Editing a nanobody against holo-[acyl-carrier-protein] synthase

The target is holo-[acyl-carrier-protein] synthase, the enzyme that attaches a phosphopantetheine arm to acyl carrier protein. The site is a mostly helical surface with both hydrophobic and charged side chains.

Target sequence: MKVIGIGIDVVEVDRIKSSVEEFSERFLNRVFTKSEQEYCHKQKMPELHLAARFAAKEAVAKAFGTGIGTELGWLDMEILRKESGEPEVQLRGDAKEYARQRRVKQIMVSLTHAKQYAAANAVILGT

Starting nanobody: DVQLVESGGGLVQPGGSLRLSCAASESLFNIRFMAWYRQGPGEQRELVAVISDFRITFYADSVKGRFTISRDNAKNMVYLLMSNLRPEDTAVYYCNRRRKNPWGQGTQVTVSS

Predicted structure:
Amino acid sequence: MKVIGIGIDVVEVDRIKSSVEEFSERFLNRVFTKSEQEYCHKQKMPELHLAARFAAKEAVAKAFGTGIGTELGWLDMEILRKESGEPEVQLRGDAKEYARQRRVKQIMVSLTHAKQYAAANAVILGT
Amino acid sequence: DVQLVESGGGLVQPGGSLRLSCAASESLFNIRFMAWYRQGPGEQRELVAVISDFRITFYADSVKGRFTISRDNAKNMVYLLMSNLRPEDTAVYYCNRRRKNPWGQGTQVTVSS
């Protein structure tokens, strides 16, 4: 088991807030799964949690070395929570197959936020 | 205020393609949304496409699947790739930001057999 890649991203919460204010569900549906939206909107300040998940998807894409695109789309990644509360990444569709081709065995993520910023890192492990 | 110069319009047959360009007078790095609009003969200016500083895109239903907006912040350029053009796409096309800003002269696109 070896590190295939690492990624980090920091995003201004106001940029996420502006996108939601401008495009509402159109923005949300382009970037977040229904489950992610439902979780975030239950929180006191949804924009913080949305920003953190945005940063997590960017960090995962950076760790793959591709960025968000045809191999890894926004909706091909879902940021979930384990029963422990720990974040988890689930890949879907073409991204899942792409990860298999890259011999990825595990994707680890960590998320955090403050008033103005959200950040995430990702580590991809494989053979 | 950001000055915007549109180019790339022309006469094209139905089903054809054109790529419009928009040169901005200042850096796009701090402009959250850039957009293309169009105004047909006797019509009001309508929104065609928007791209955020995250490069997330939104399209009017009439052009979805046929038009692609993009931005190159390093070159201060916004683009509109138009494919499968129809006579109804005939208009003067303008780029602008999603805040109050003067309009450029636009670029004419004419789709005719």
């Amino acid at each position: 088991m070896k590190v295939i890649g690492i990624g980090i991203d920091v995003v201004e919460v106001d940029r996420i807030k502006s996108s939601v204010e401008e495009f509402s569900e159109r923005f949300l549906n382009r970037v977040f799964t229904k489950s992610e939206q439902e979780y975030c909107h239950k929180q006191k300040m949804p924009e913080l949690h949305l920003a953190a998940r945005f940063a997590a998807k960017e960090a995962v894409a950076k760790a793959f070395g591709t960025g968000i695109g045809t191999e890894l789309g926004w909706l091909d990644m879902e940021i979930l929570r384990k029963e422990s509360g720990e974040p988890e990444v689930q890949l879907r569709g073409d991204a899942k197959e792409y990860a298999r081709q890259r011999r990825v065995k595990q994707i680890m993520v960590s998320l955090t936020h403050a008033k103005q910023y959200a950040a995430a890192n990702a580590v991809i492990l494989g053979t | 205020d950001v000055q915007l110069v549109e180019s790339g319009g022309g006469l094209v047959q139905p089903g054809g393609s054109l790529r419009l360009s928009c040169a901005a007078s200042e850096s796009l790095f701090n402009i959250r949304f850039m957009a293309w609009y169009r105004q047909g003969p006797g019509e009001q200016r309508e929104l065609v496409a928007v791209i955020s500083d995250f490069r997330i895109t939104f399209y009017a239903d009439s052009v979805k699947g046929r038009f692609t907006i993009s931005r190159d912040n390093a070159k201060n350029m916004v683009y509109l790739l138009m494919s499968n053009l129809r006579p109804e796409d005939t208009a003067v096309y303008y780029c602008n930001r999603r805040r109050k800003n003067p309009w450029g002269q636009g670029t004419q696109v004419t789709v005719s057999s």

Every structure here is computed, and every outcome is inferred from those models without measurement. Numbering runs sequentially along each chain, not by an antibody scheme. Each step edits the nanobody template, meaning the best design so far, and is compared with it.

What do F29->E and R32->E do in CDR1? Predicted affinity is far lower, and no reliable pose emerges. Binder F29 has no steady contact, but R32 lies against target D14 and R15, hydrogen bonding to the D14 backbone and to S18. Glutamate may forfeit those bonds and repel D14, though either edit could be responsible.

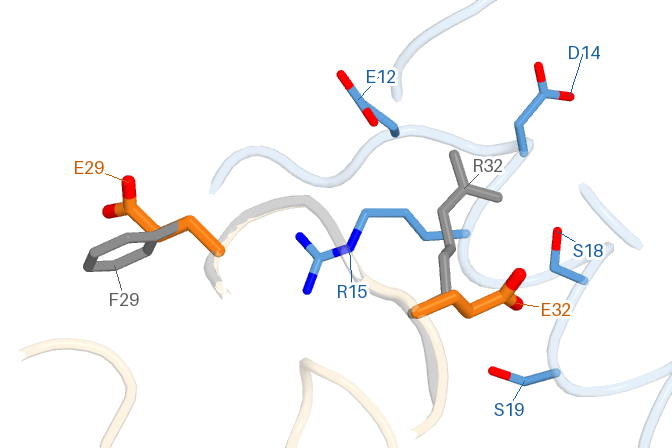
R32->E and F29->E overlaid on the template's pose near target D14, R15 and S18, with old side chains gray, new ones orange and target residues blue. Only one of the repeated predictions is pictured each time, with dashes for its possible hydrogen bonds; only those that persist from model to model count as bonds in the text.

How do F54->L and F58->S fare in CDR2? The modelled interface deteriorates sharply, leaving the pose uncertain. Binder F54 rests on target V11, R15, I16 and the target's own F54, while binder F58 covers target F23, R26 and F27. Removing both rings probably costs too much hydrophobic contact.

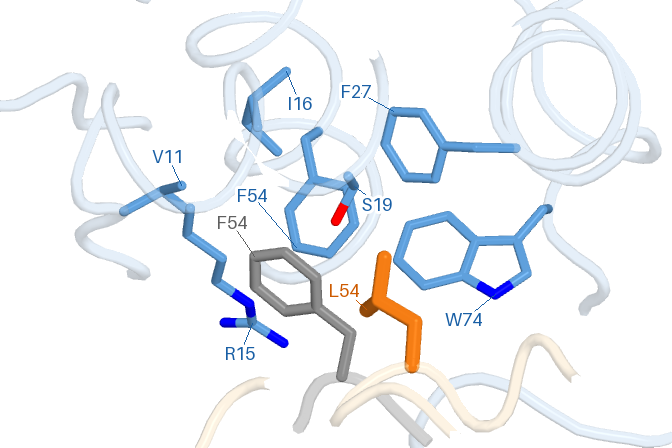
F54->L beside target V11, R15, I16 and F54.

What about R32->E with F54->I? Again predicted affinity is much lower, with no dependable pose. The pair replaces the arginine bonded to target D14 and S18 and the ring against target I16, so their effects cannot be separated.

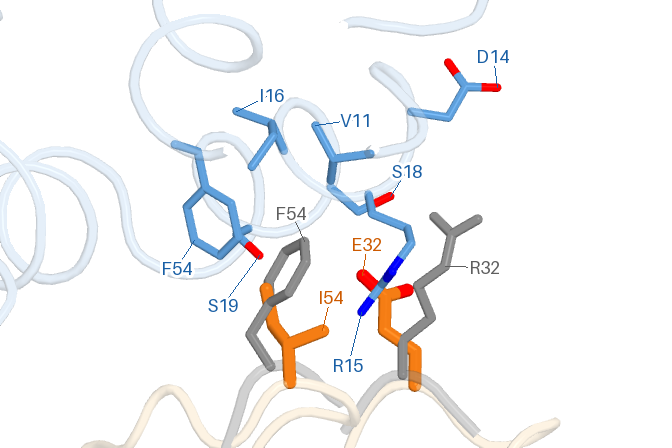
F54->I and R32->E overlaid on the template's pose near target D14, R15, I16 and F54.

What happens with R32->L alone? The modelled interface deteriorates, and the binder's placement becomes unclear. Leucine cannot make arginine's hydrogen bonds to target D14 and S18, which suggests that this polar spot suits a long hydrogen-bond donor.

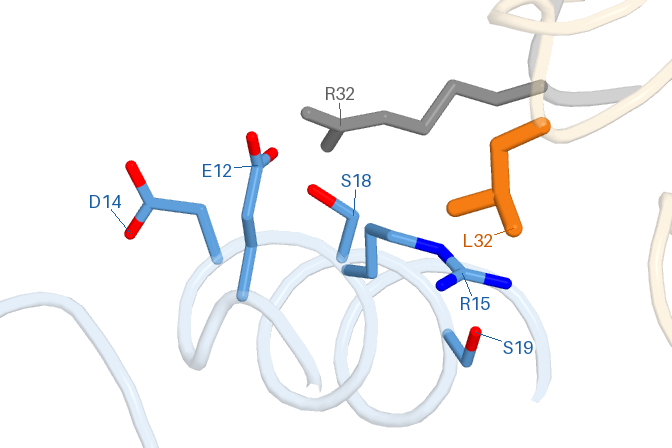
R32->L near target D14, R15 and S18.

What does V50->L do in CDR2? Predicted affinity is far lower, and the model settles on no clear pose. Binder V50 touches target F23. Leucine is also hydrophobic, so its extra length or different branching may be the difficulty.

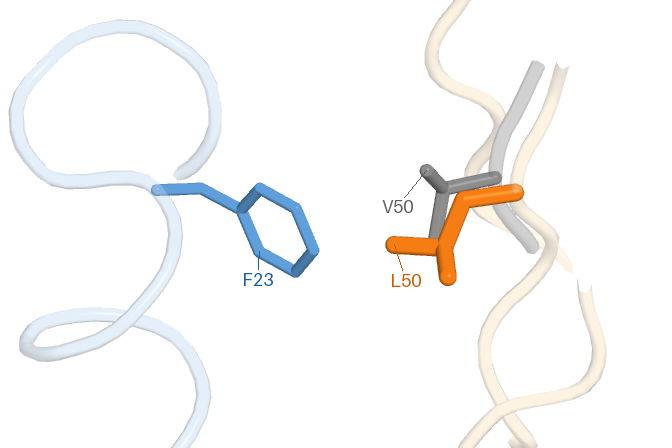
V50->L beside target F23.

How does T57->A fare in CDR2? The modelled interface improves. Alanine keeps threonine's hydrogen bond to target R30, which uses the binder's backbone and needs no hydroxyl. Binder I56 loses contact with target F27, so the contacts do not explain the gain. The template now carries A57.

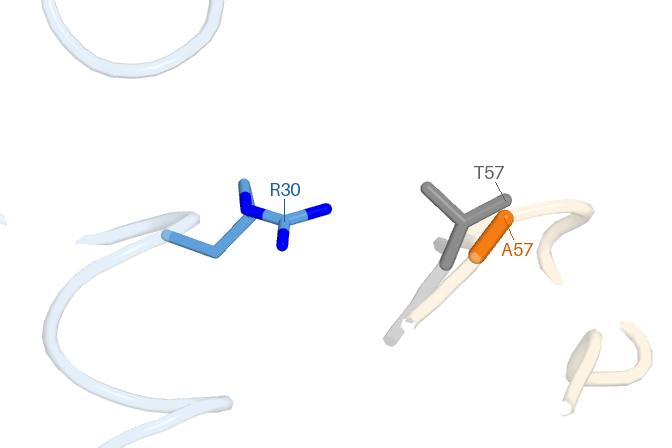
T57->A beside target R30.

What follows from D53->Q and R55->L in CDR2? A large deterioration of the modelled interface, with no trustworthy pose. Binder D53 forms a salt bridge with target R15 that neutral glutamine cannot supply. That is the likelier cause, since binder R55 has no steady contact, but neither edit is tested alone.

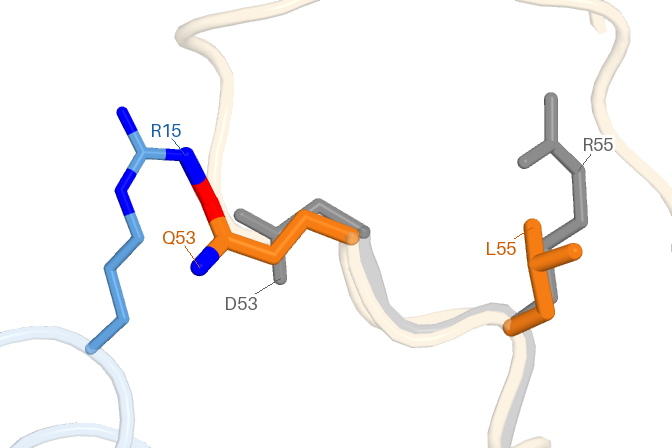
D53->Q and R55->L near target R15.

What do F33->W in CDR1 and F54->L do together? Predicted affinity is lower. Tryptophan keeps phenylalanine's contacts with target E22 and F23 but loses S18. Leucine holds target R15 and F54 but loses V11 and I16. Binder I56 gains target F27, V31 and F54, apparently without making up the difference.

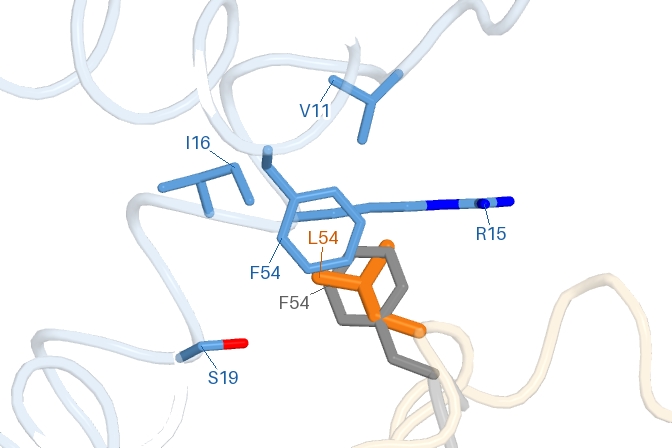
F54->L near target V11, R15, I16 and F54.

And F33->W with A57->V? The modelled interface deteriorates greatly, and no pose is convincing. Both edits add bulk, one against target S18, E22 and F23, the other at the backbone bond to target R30. Crowding is possible, although the similarly sized threonine supports that bond in the starting design.

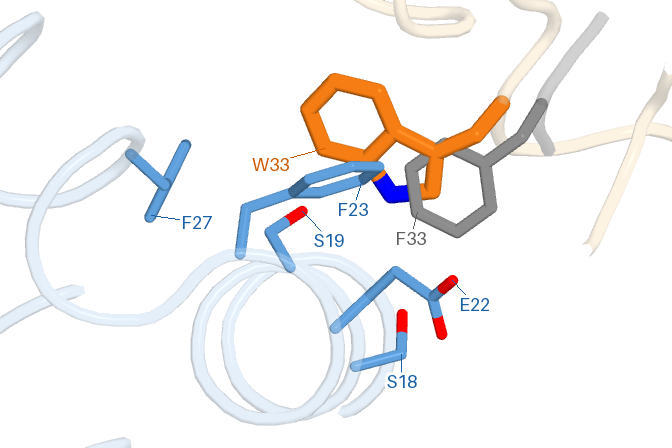
F33->W beside target S18, E22 and F23.

What comes of V50->K with R98->T in CDR3? Predicted affinity is much lower, with the pose unresolved. Lysine brings a charge where valine meets target F23, and threonine cannot reproduce the salt bridge from binder R98 to target E22. Either change could contribute.

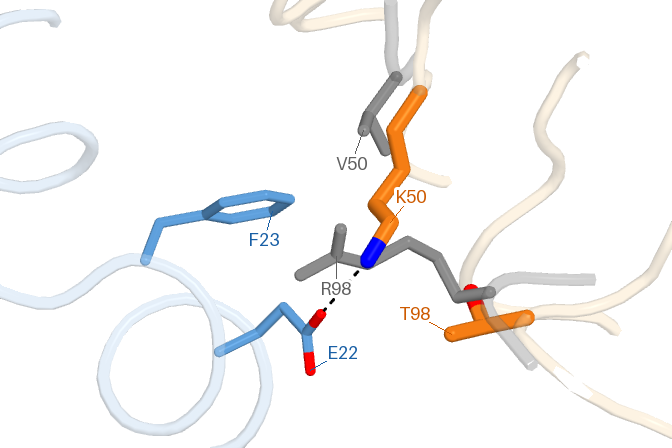
V50->K and R98->T near target E22 and F23.

How do V50->T and F58->L compare with the template? The modelled interface deteriorates steeply and lacks a reliable pose. Both original residues touch target F23, and binder F58 also reaches target R26 and F27. Adding a hydroxyl and removing a ring may together weaken this hydrophobic cluster.

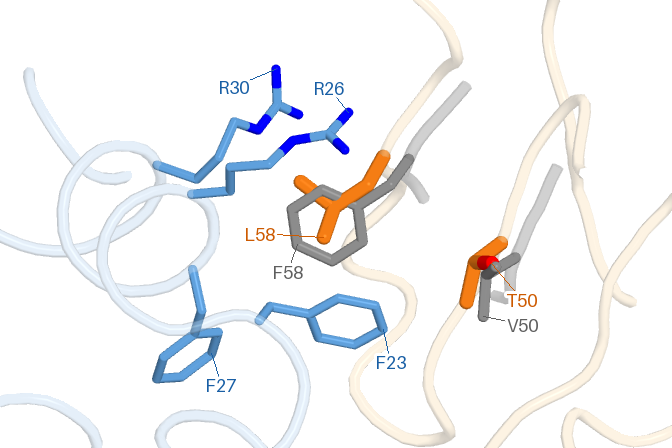
F58->L and V50->T near target F23, R26 and F27.

What about V50->E with A57->P? Far lower predicted affinity results, without a well-defined pose. Glutamate puts a charge where valine touches target F23. Proline restricts the backbone that bonds to target R30, and may distort it. The two effects are not isolated.

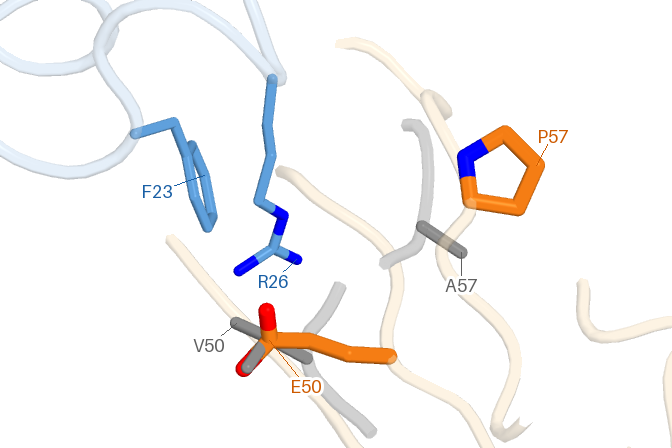
V50->E and A57->P near target F23 and R26.

What happens when F54->L comes with R98->Y? Predicted affinity is higher. Leucine gives up target V11, keeps R15, I16 and F54, and adds F27. Tyrosine trades the salt bridge with target E22 for packing against E22 and F23. Binder D53 now also leans on target R15, and binder I56 regains target F27. Binder R32 loses its bond to the target D14 backbone and sits near the like charge of R15. Broader cover of the target's rings may outweigh those costs, though neither edit can claim the gain alone. Both enter the template.

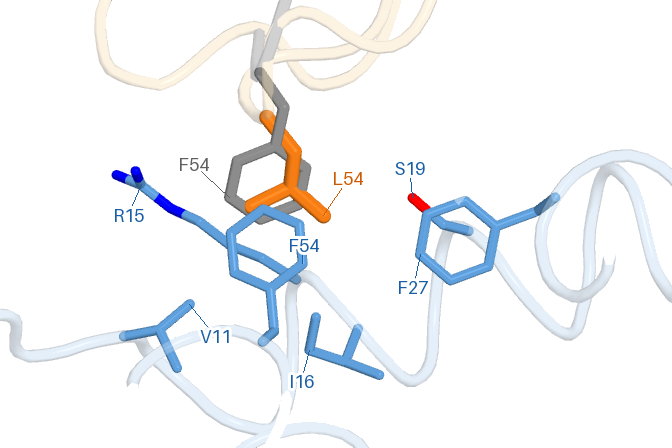
F54->L among target R15, I16, F27 and F54.

What do N30->D in CDR1 and S52->T in CDR2 do? The modelled interface improves. Binder position 30 makes no steady contact before or after. Binder S52 only grazes target S19, whereas threonine, with its extra methyl group, rests against target F23. That is a plausible source of the gain, but the aspartate may matter too. The template keeps both.

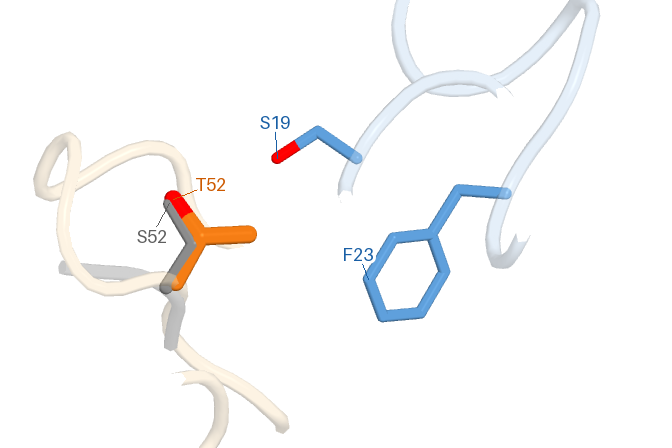
S52->T near target S19 and F23.

How do A57->G and F58->Y fare? Predicted affinity is lower. Glycine preserves the backbone bond to target R30, and tyrosine keeps target F23, R26 and F27 but loses phenylalanine's contact with R30. Binder F33 also loses target S19, and binder I56 loses target V31 and F54. A more flexible backbone or the added hydroxyl may loosen the fit.

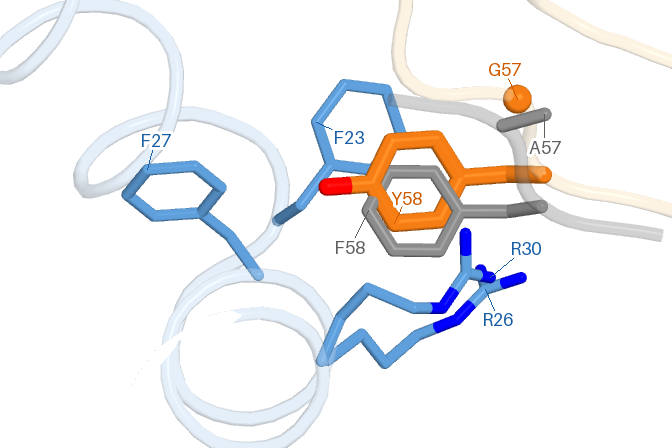
F58->Y and A57->G near target F23, R26, F27 and R30.

What is the effect of F33->E with I56->E in CDR2? The modelled interface deteriorates severely, and no credible pose is found. Binder F33 covers target S18, S19, E22 and F23, while binder I56 nestles among target F27, R30, V31, F54 and W74. Glutamates would probably bury charge against hydrophobic surfaces, one of them beside the acidic E22.

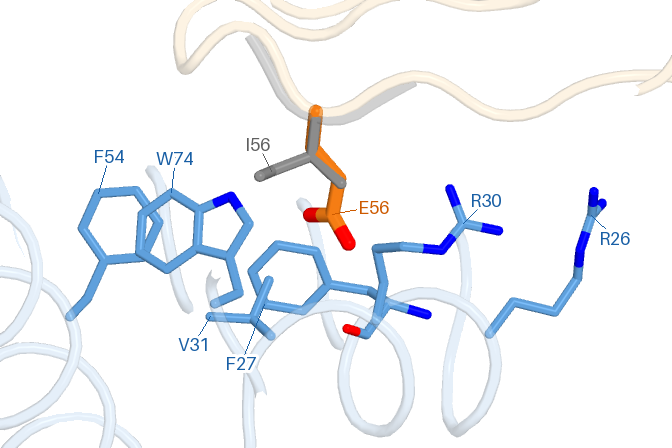
I56->E overlaid on the template's pose among target F27, V31, F54 and W74.

The best design overall is the template carrying N30->D, S52->T, F54->L, T57->A and R98->Y. Its predicted affinity is far higher than that of the starting nanobody, and its interface is modelled with confidence.

Final nanobody: DVQLVESGGGLVQPGGSLRLSCAASESLFDIRFMAWYRQGPGEQRELVAVITDLRIAFYADSVKGRFTISRDNAKNMVYLLMSNLRPEDTAVYYCNRYRKNPWGQGTQVTVSS

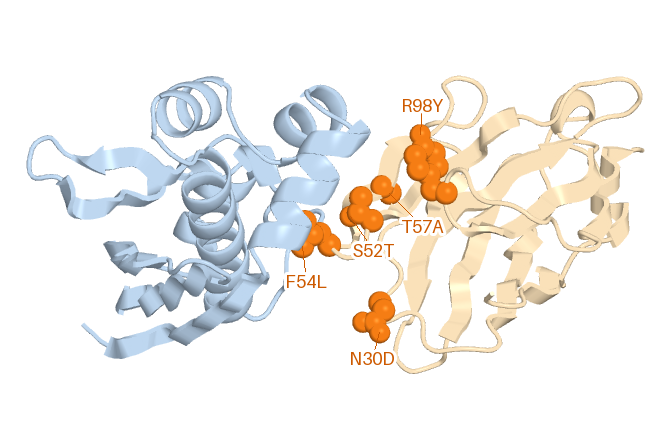
The whole final complex, with the target pale blue, the binder pale orange and side chains that differ from the start as orange spheres.

The predictions favor hydrophobic cover for two neighboring patches of this target. Target F23 is surrounded by aromatic rings at binder positions 33, 58 and 98 and compact, branched side chains at V50 and T52. The patch formed by target I16, F27, V31, F54 and W74 takes binder L54 and I56, although leucine at 54 comes out ahead only alongside Y98.

Around these patches, the models favor an acid at binder 53 for target R15, and alanine at binder 57, whose backbone bonds to target R30. Target E22 pairs with binder R99 in the final model. Arginine remains the best residue tried at binder 32, even though it ends up near the like charge of target R15.

The predictions argue most directly against leucine at binder 32 or 50. With less certainty, because the edits come in pairs, they also argue against charges at binder 33, 50 or 56, glutamate at 32, tryptophan at 33, losing the acid at 53, and replacing A57 or F58.